The target is a metal-dependent transcriptional regulator from Archaea, or possibly one domain of it. Its binding site is mostly helical, with a hydrophobic patch bordered by charged side chains.

Target sequence: MTREKIEEYIEVIYELEKNNKIANTVKIASKLEIKPGSVTEFLQKLEKTGLIQYQPYYGVKLTPMGEKLAESLEKKHKTLAKFFYEILGVNKKIAEKDACEIEHHVSRETIEKLIDFIENMKGRKK

Starting binder, an 82-residue minibinder: MSEEELKELRRHALSALRRLAVIFHKILQRRLENGLISEAAAKERMRQFRRNMRKARRAARSIGGGGEEEEEEEEEEEEEEE

The two are predicted to dock like this:
Amino acid sequence: MTREKIEEYIEVIYELEKNNKIANTVKIASKLEIKPGSVTEFLQKLEKTGLIQYQPYYGVKLTPMGEKLAESLEKKHKTLAKFFYEILGVNKKIAEKDACEIEHHVSRETIEKLIDFIENMKGRKK
Amino acid sequence: MSEEELKELRRHALSALRRLAVIFHKILQRRLENGLISEAAAKERMRQFRRNMRKARRAARSIGGGGEEEEEEEEEEEEEEE
């Protein structure tokens, strides 16, 4: 299991929970564009990390530790997507895709510097 | 914001933008090596990204009046490497 793949699953589960949807294998597989069987296999491994609780009848839920990770990733994602869309002028769909791909590799330090840059640009819009 | 705070913000912004470019390049290379993207698609994505990053670097250099921008722009020119 790679860190990137763990984080992708955590983000999908978090998104589903925020939208008041049950995070089950079918919905997760749809979001990740992979087979449900692959999702089931990964979730069984992921549960052992303590980031999720997997209940075949009720689906998947984030633990408090999983929620903390998801919130951190959401901040990185929003920062990167905002930068690509609002500052670089990248198409919104492409900005979201690029943010999803890059967020797993960006340090907190770089994100904080990027936040400061974005806030300066928006405040100086005059 | 003081002039020194603006210079530090400018330096930090340029540093962050440079790090993002390195990361983006590595991700595209990994995808190309793993067969997840064609060489033509990777080149197109990189070209679009570099164009947009030039815009962002220009904006960052203008923070605080931007007296140093000319020198860095010349030295950061890499769009045409073979």
């Amino acid at each position: 299991m790679t860190r990137e793949k763990i984080e992708e699953y955590i983000e999908v589960i978090y998104e589903l929970e925020k939208n008041n949807k049950i995070a089950n294998t079918v919905k997760i597989a749809s979001k990740l564009e992979i087979k449900p069987g692959s999702v089931t296999e990964f979730l069984q491994k992921l549960e052992k990390t303590g980031l999720i609780q997997y209940q075949p009848y009720y689906g998947v839920k984030l633990t408090p530790m999983g929620e903390k990770l998801a919130e951190s990733l959401e901040k990185k994602h929003k920062t990167l997507a905002k930068f690509f869309y609002e500052i670089l002028g990248v198409n919104k769909k492409i900005a979201e895709k690029d943010a999803c791909e890059i967020e797993h590799h960006v340090s907190r330090e770089t994100i904080e510097k990027l936040i400061d840059f974005i806030e300066n640009m928006k405040g100086r819009k005059k | 914001m003081s002039e020194e705070e603006l210079k530090e913000l400018r330096r930090h912004a340029l540093s962050a933008l440079r790090r993002l470019a390195v990361i983006f390049h590595k991700i595209l290379q990994r995808r190309l090596e793993n067969g997840l993207i064609s060489e033509a698609a990777a080149k197109e994505r990189m070209r679009q990204f570099r164009r947009n990053m030039r815009k962002a670097r220009r904006a960052a250099r203008s923070i605080g009046g931007g007296g140093e921008e000319e020198e860095e722009e010349e030295e950061e020119e890499e769009e045409e490497e073979e």

Two binder helices cover the patch around the target's F83, L88, L114 and F117, and reach its acidic E4, D98 and E101. All structures and changes in binding described here are predictions, not measurements. Each replacement is made in the binder and judged against the current lead, the best design so far.

## Trial 1: A60W

A60W is predicted to be harmful. A60, in helix 2, rests against the target's F117, and with tryptophan there the binder cannot be placed reliably. The indole probably needs more room than this contact allows. The starting design remains the current lead.

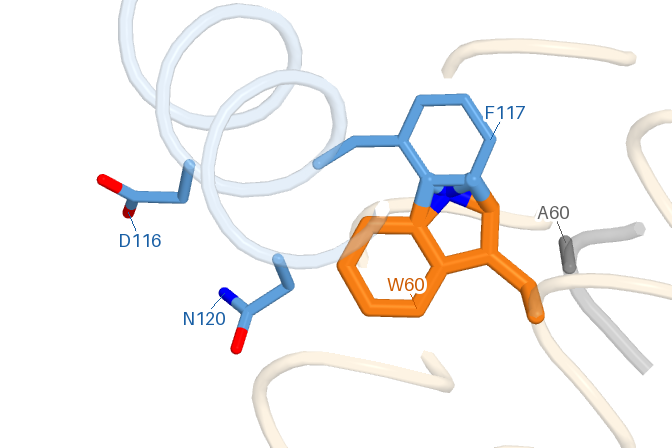
A60W beside target D116, F117 and N120, with the old side chain gray, the new one orange and target residues blue. Here and below, any dashes link polar atoms that lie close in one sampled model; only those that persist from model to model count as bonds in the text.

## Trial 2: R31L+A56V

With R31L+A56V, the modelled interaction gets weaker. R31 in helix 1 forms a salt bridge with target E101, while A56 in helix 2 grazes target F83, L88 and F117. The variant's placement is uncertain, and either the lost charge or valine's extra bulk could be responsible.

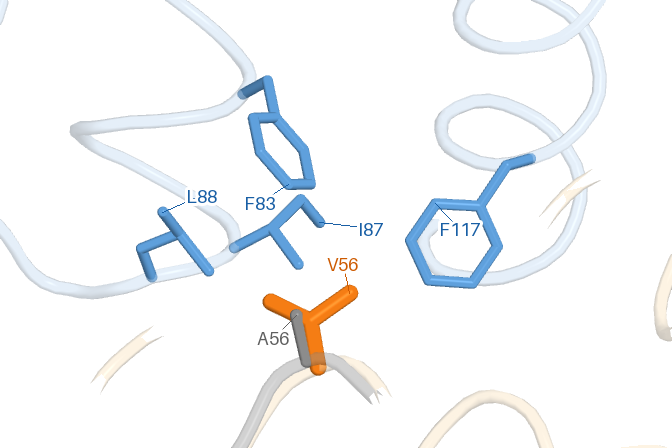
A56V laid onto the earlier pose, with target F83, I87, L88 and F117.

## Trial 3: K55Y+A56L

K55Y+A56L also weakens the modelled interaction. K55, in helix 2, has no lasting target contact, and the variant has no dependable binding geometry. Crowding at position 56 would fit both valine and leucine, but neither is tested alone.

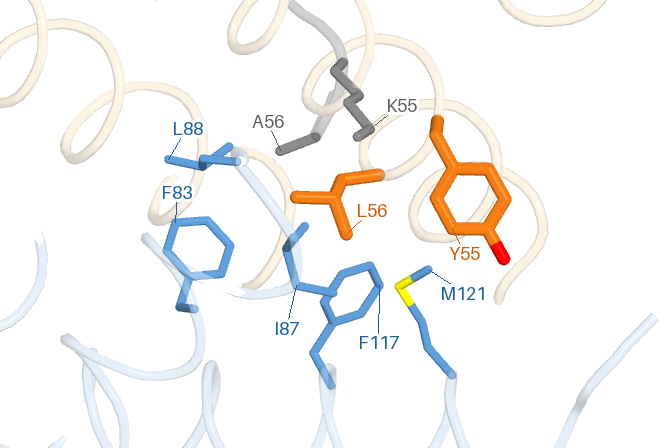
K55Y+A56L near target F83, I87, L88, F117 and M121.

## Trial 4: R19E

R19E is predicted to be helpful and joins the current lead. Arginine at this helix 1 position only brushes target T110, whereas glutamate settles against it. The shorter side chain may fit better, or its negative charge may suit an arginine-rich helix.

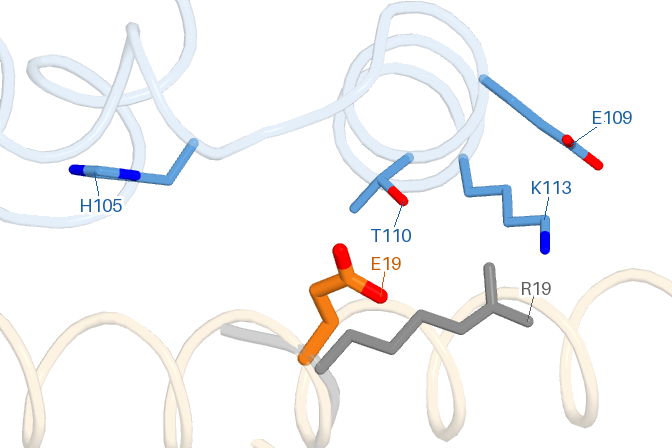
R19E with target H105, E109, T110 and K113.

## Trial 5: A59N

The modelled interaction is weaker with A59N. Alanine and asparagine at this helix 2 position both touch target M121 and make a backbone hydrogen bond to target R124, so the contacts do not explain the result. A polar amide may be a poor neighbour for methionine.

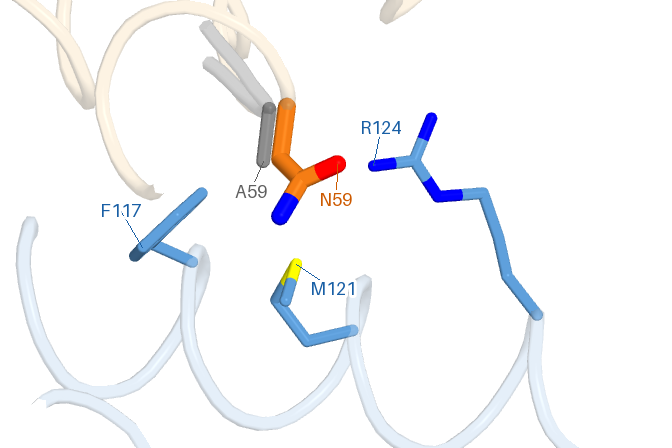
A59N beside target F117, M121 and R124.

## Trial 6: R31N+R45K

R31N+R45K is predicted to be very harmful. In the current lead, R31 forms salt bridges with target D98 and E101, and R45 in helix 2 also pairs with that aspartate. The variant cannot be positioned with confidence. Asparagine removes a charge and lysine shortens the reach, so either could disrupt this network.

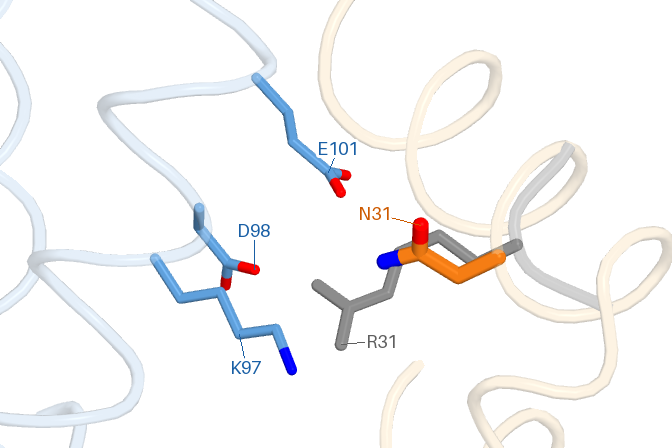
R31N laid onto the earlier pose, with target K97, D98 and E101.

## Trial 7: I27H+R30F

I27H+R30F makes the modelled interaction much weaker. In helix 1, I27 lies against target E101 and R30 forms a salt bridge with target E4. The new contacts are unclear, but histidine adds polarity and phenylalanine cannot keep the bridge; both may cost something.

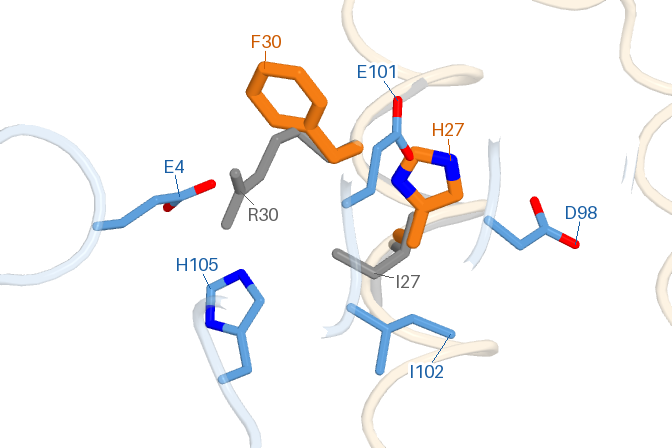
I27H+R30F laid onto the earlier pose, with target E4, D98, E101, I102 and H105.

## Trial 8: R30Q+A59P

The prediction for R30Q+A59P is strongly harmful, and no reliable complex emerges. Glutamine gives up the charge facing target E4. Proline may distort helix 2 where A59 meets target M121 and its backbone bonds to target R124.

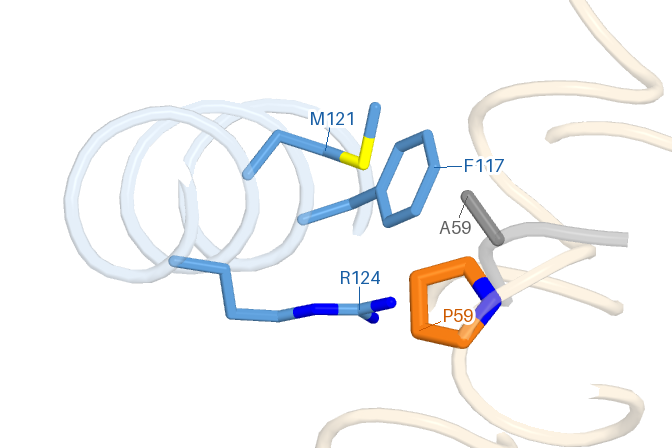
A59P laid onto the earlier pose, with target F117, M121 and R124.

## Trial 9: R30E+A59T

Under R30E+A59T, the modelled interaction gets far weaker. E30 loses the bridge to target E4 and finds no steady partner. T59 touches target F117 and M121 but lacks the backbone bond to target R124. New contacts from binder A16 to target K113 and L114 do not compensate. Charge reversal is a plausible cause, though threonine may contribute.

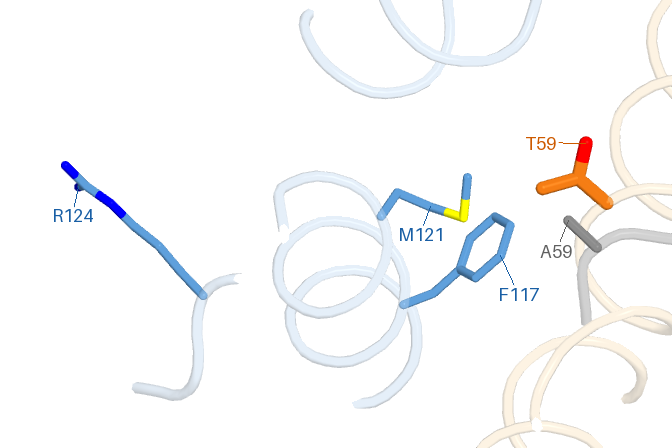
A59T with target F117, M121 and R124.

## Trial 10: I23Y+R31H

I23Y+R31H is predicted to do considerable harm. I23, in helix 1, nestles against target I102, H105 and V106. Tyrosine may be too large there, and a mostly neutral histidine is unlikely to keep R31's salt bridges. The variant's own contacts are unresolved.

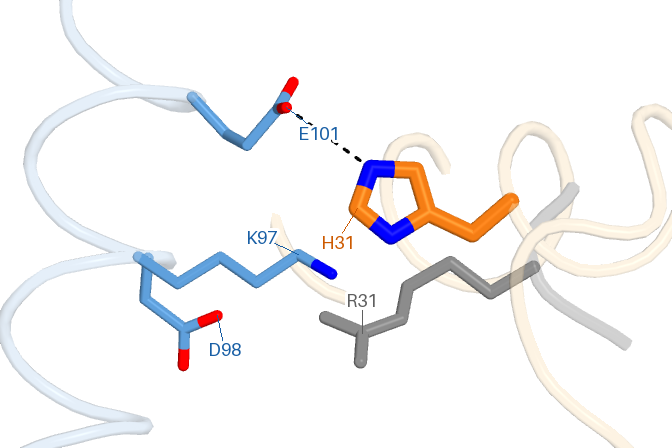
R31H near target K97, D98 and E101.

## Trial 11: I23T+R31M

I23T+R31M greatly weakens the modelled interaction, leaving the binder's position in doubt. Threonine offers less hydrophobic surface to target I102 and V106, and methionine has no charge for target D98 and E101. As in trial 10, the two effects cannot be separated.

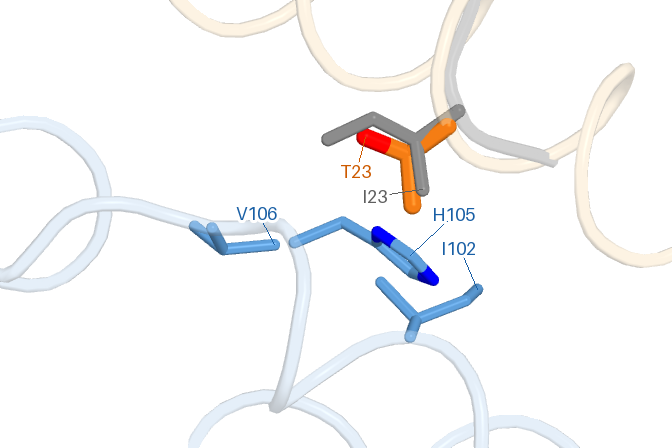
I23T laid onto the earlier pose, with target I102, H105 and V106.

## Trial 12: A60V

A60V is predicted to be very harmful. Alanine's contact with target F117 gives way to an uncertain arrangement. Since valine is hydrophobic too, its branched bulk is the likelier problem.

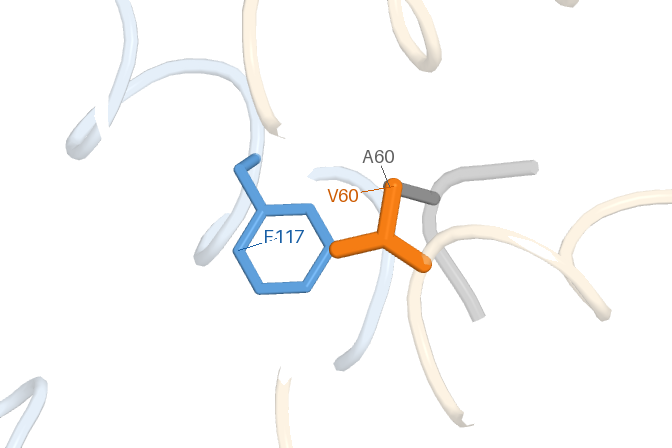
A60V beside target F117.

## Trial 13: L9V+F49Y

A much weaker modelled interaction follows L9V+F49Y. L9 in helix 1 leans on target D116 and N120, and F49 in helix 2 meets target L88. The variant yields no trustworthy contacts. Valine may fall short of its partners, or tyrosine's hydroxyl may sit badly beside leucine.

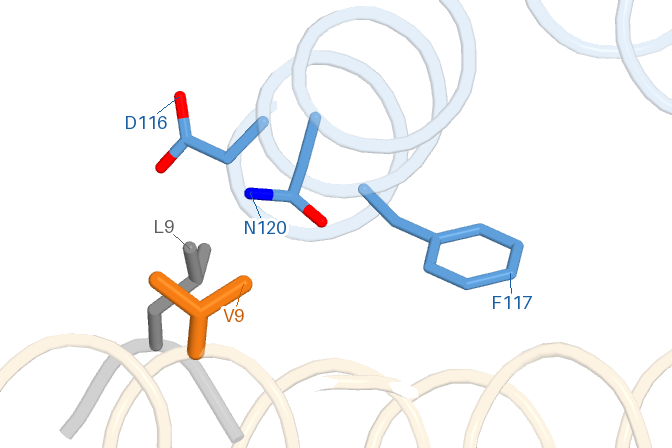
L9V with target D116, F117 and N120.

## Trial 14: R31K

With R31K, the modelled interaction gets stronger, and the current lead now carries R19E+R31K. Arginine bridges target D98 and E101 but lies near the positive target K97. Lysine keeps only the bridge to target E101. Reduced repulsion may outweigh the lost bridge, though this is a tentative reading.

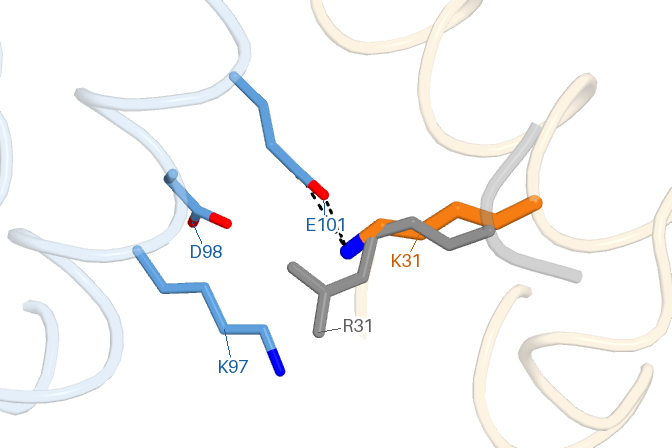
R31K near target K97, D98 and E101.

## Trial 15: A60L

A60L is predicted to be severely harmful. Alanine still meets target F117 in the current lead, while the leucine variant has no convincing placement. Tryptophan, valine and leucine all lose to alanine, which suggests room for little more than a methyl group.

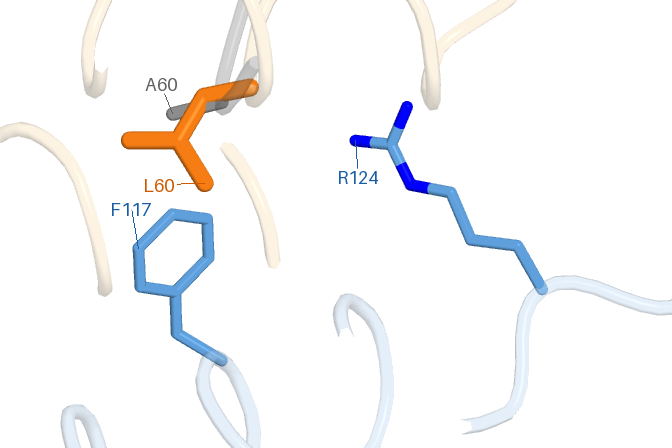
A60L laid onto the earlier pose, with target F117 and R124.

## Trial 16: A13L

The modelled interaction weakens sharply with A13L. A13 contacts target F117 from helix 1, and leucine leaves the complex poorly defined. This looks like another close approach, where a larger side chain would push the helix away.

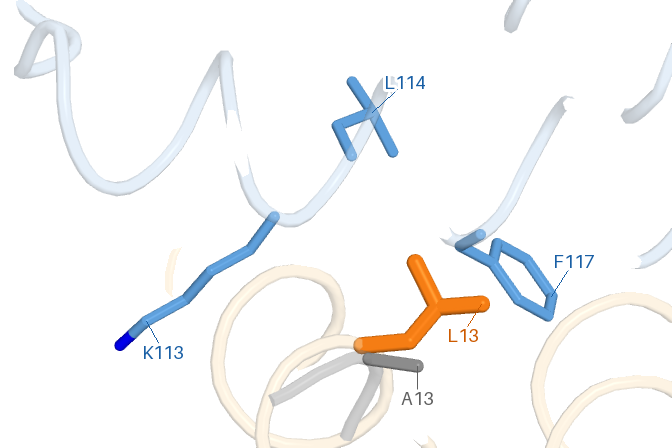
A13L laid onto the earlier pose, with target K113, L114 and F117.

## Trial 17: I27L+M53Q

I27L+M53Q is predicted to be highly harmful. I27 now fits against target E101, I102 and H105, and M53 in helix 2 against target F83. How the variant sits is unclear. Altered branching at 27 or a polar amide beside the aromatic ring could each explain the loss.

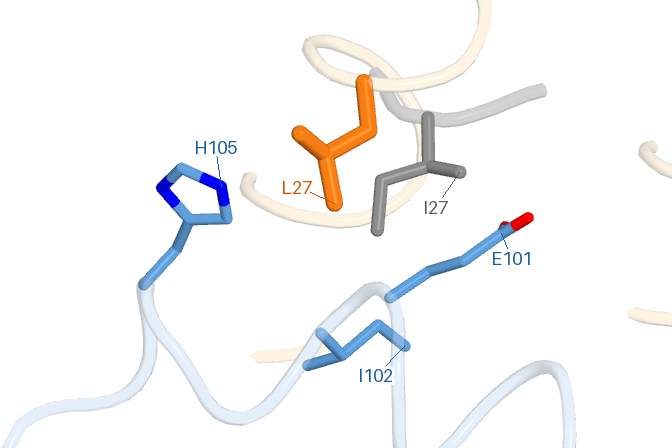
I27L with target E101, I102 and H105.

## Trial 18: A13V+M53I

A13V+M53I leaves the modelled interaction far weaker, with no settled binding mode. Both replacements add branching next to the backbone, where the original residues meet target F117 and F83 respectively. Crowding at 13 would agree with A13L, but M53I may share the blame.

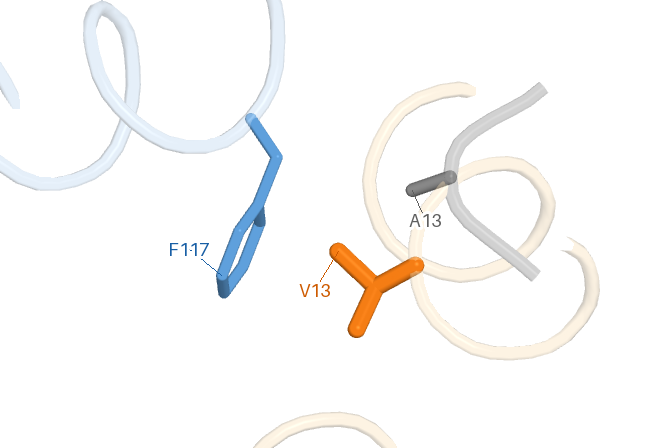
A13V beside target F117.

## Trial 19: L17M+A59M

L17M+A59M is predicted to be helpful, and both replacements are kept. M17 in helix 1 retains leucine's contacts with target F83 and F117. M59 keeps the contact with target M121 and reaches target I87, while the backbone bond to target R124 is lost. Binder I63 also gains contact with target M121. Broader hydrophobic coverage may explain the gain, but neither replacement can be credited alone.

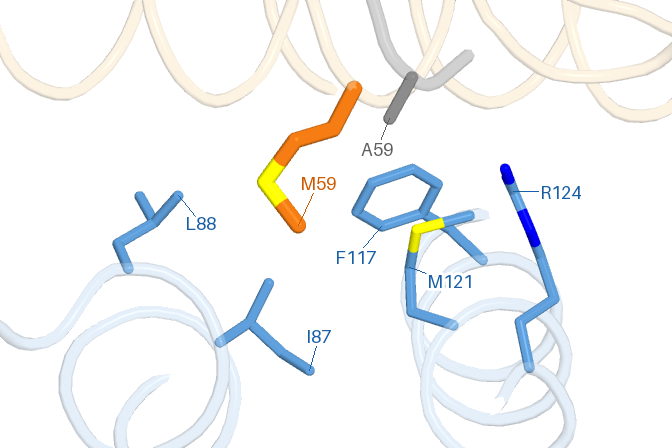
A59M with target I87, L88, F117, M121 and R124.

## The resulting design

The best design carries L17M+R19E+R31K+A59M. Its modelled interaction is far stronger than the starting binder's, and its interface is predicted with confidence.

Final sequence: MSEEELKELRRHALSAMRELAVIFHKILQRKLENGLISEAAAKERMRQFRRNMRKARRMARSIGGGGEEEEEEEEEEEEEEE

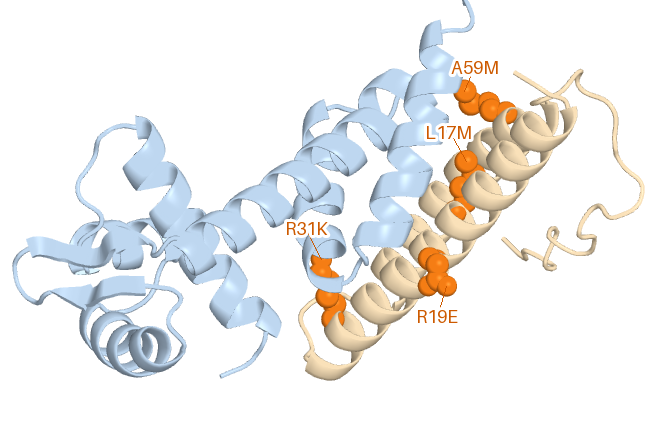
The whole final complex, with the target pale blue, the binder pale orange and side chains that differ from the start as orange spheres.

## What the target wants

The predictions favor a closely fitted hydrophobic centre. Binder M17, L20, M53 and A56 gather around target F83, while binder I23 and I27 cover target I102 and H105. Binder A13 and A60, both against target F117, are best kept small, since every enlargement tried is predicted to be harmful. Position 59 can take a long nonpolar methionine, at least alongside M17, whereas asparagine is disfavored.

At the acidic edge, the predictions favor positive binder side chains: R30 for target E4, K31 for target E101 and R45 for target D98. Lysine does better than arginine at 31, although it too lies near target K97 in the final complex, so relief of repulsion is an uncertain explanation. At binder position 19, beside target T110, glutamate is preferred to arginine.

The clearest thing to avoid is bulk at binder positions 13 and 60. The predictions also discourage removing the positive charge at 30 or 31, enlarging 56, and changing the shape or polarity of 23, 27 or 53, though these cautions rest only on paired replacements.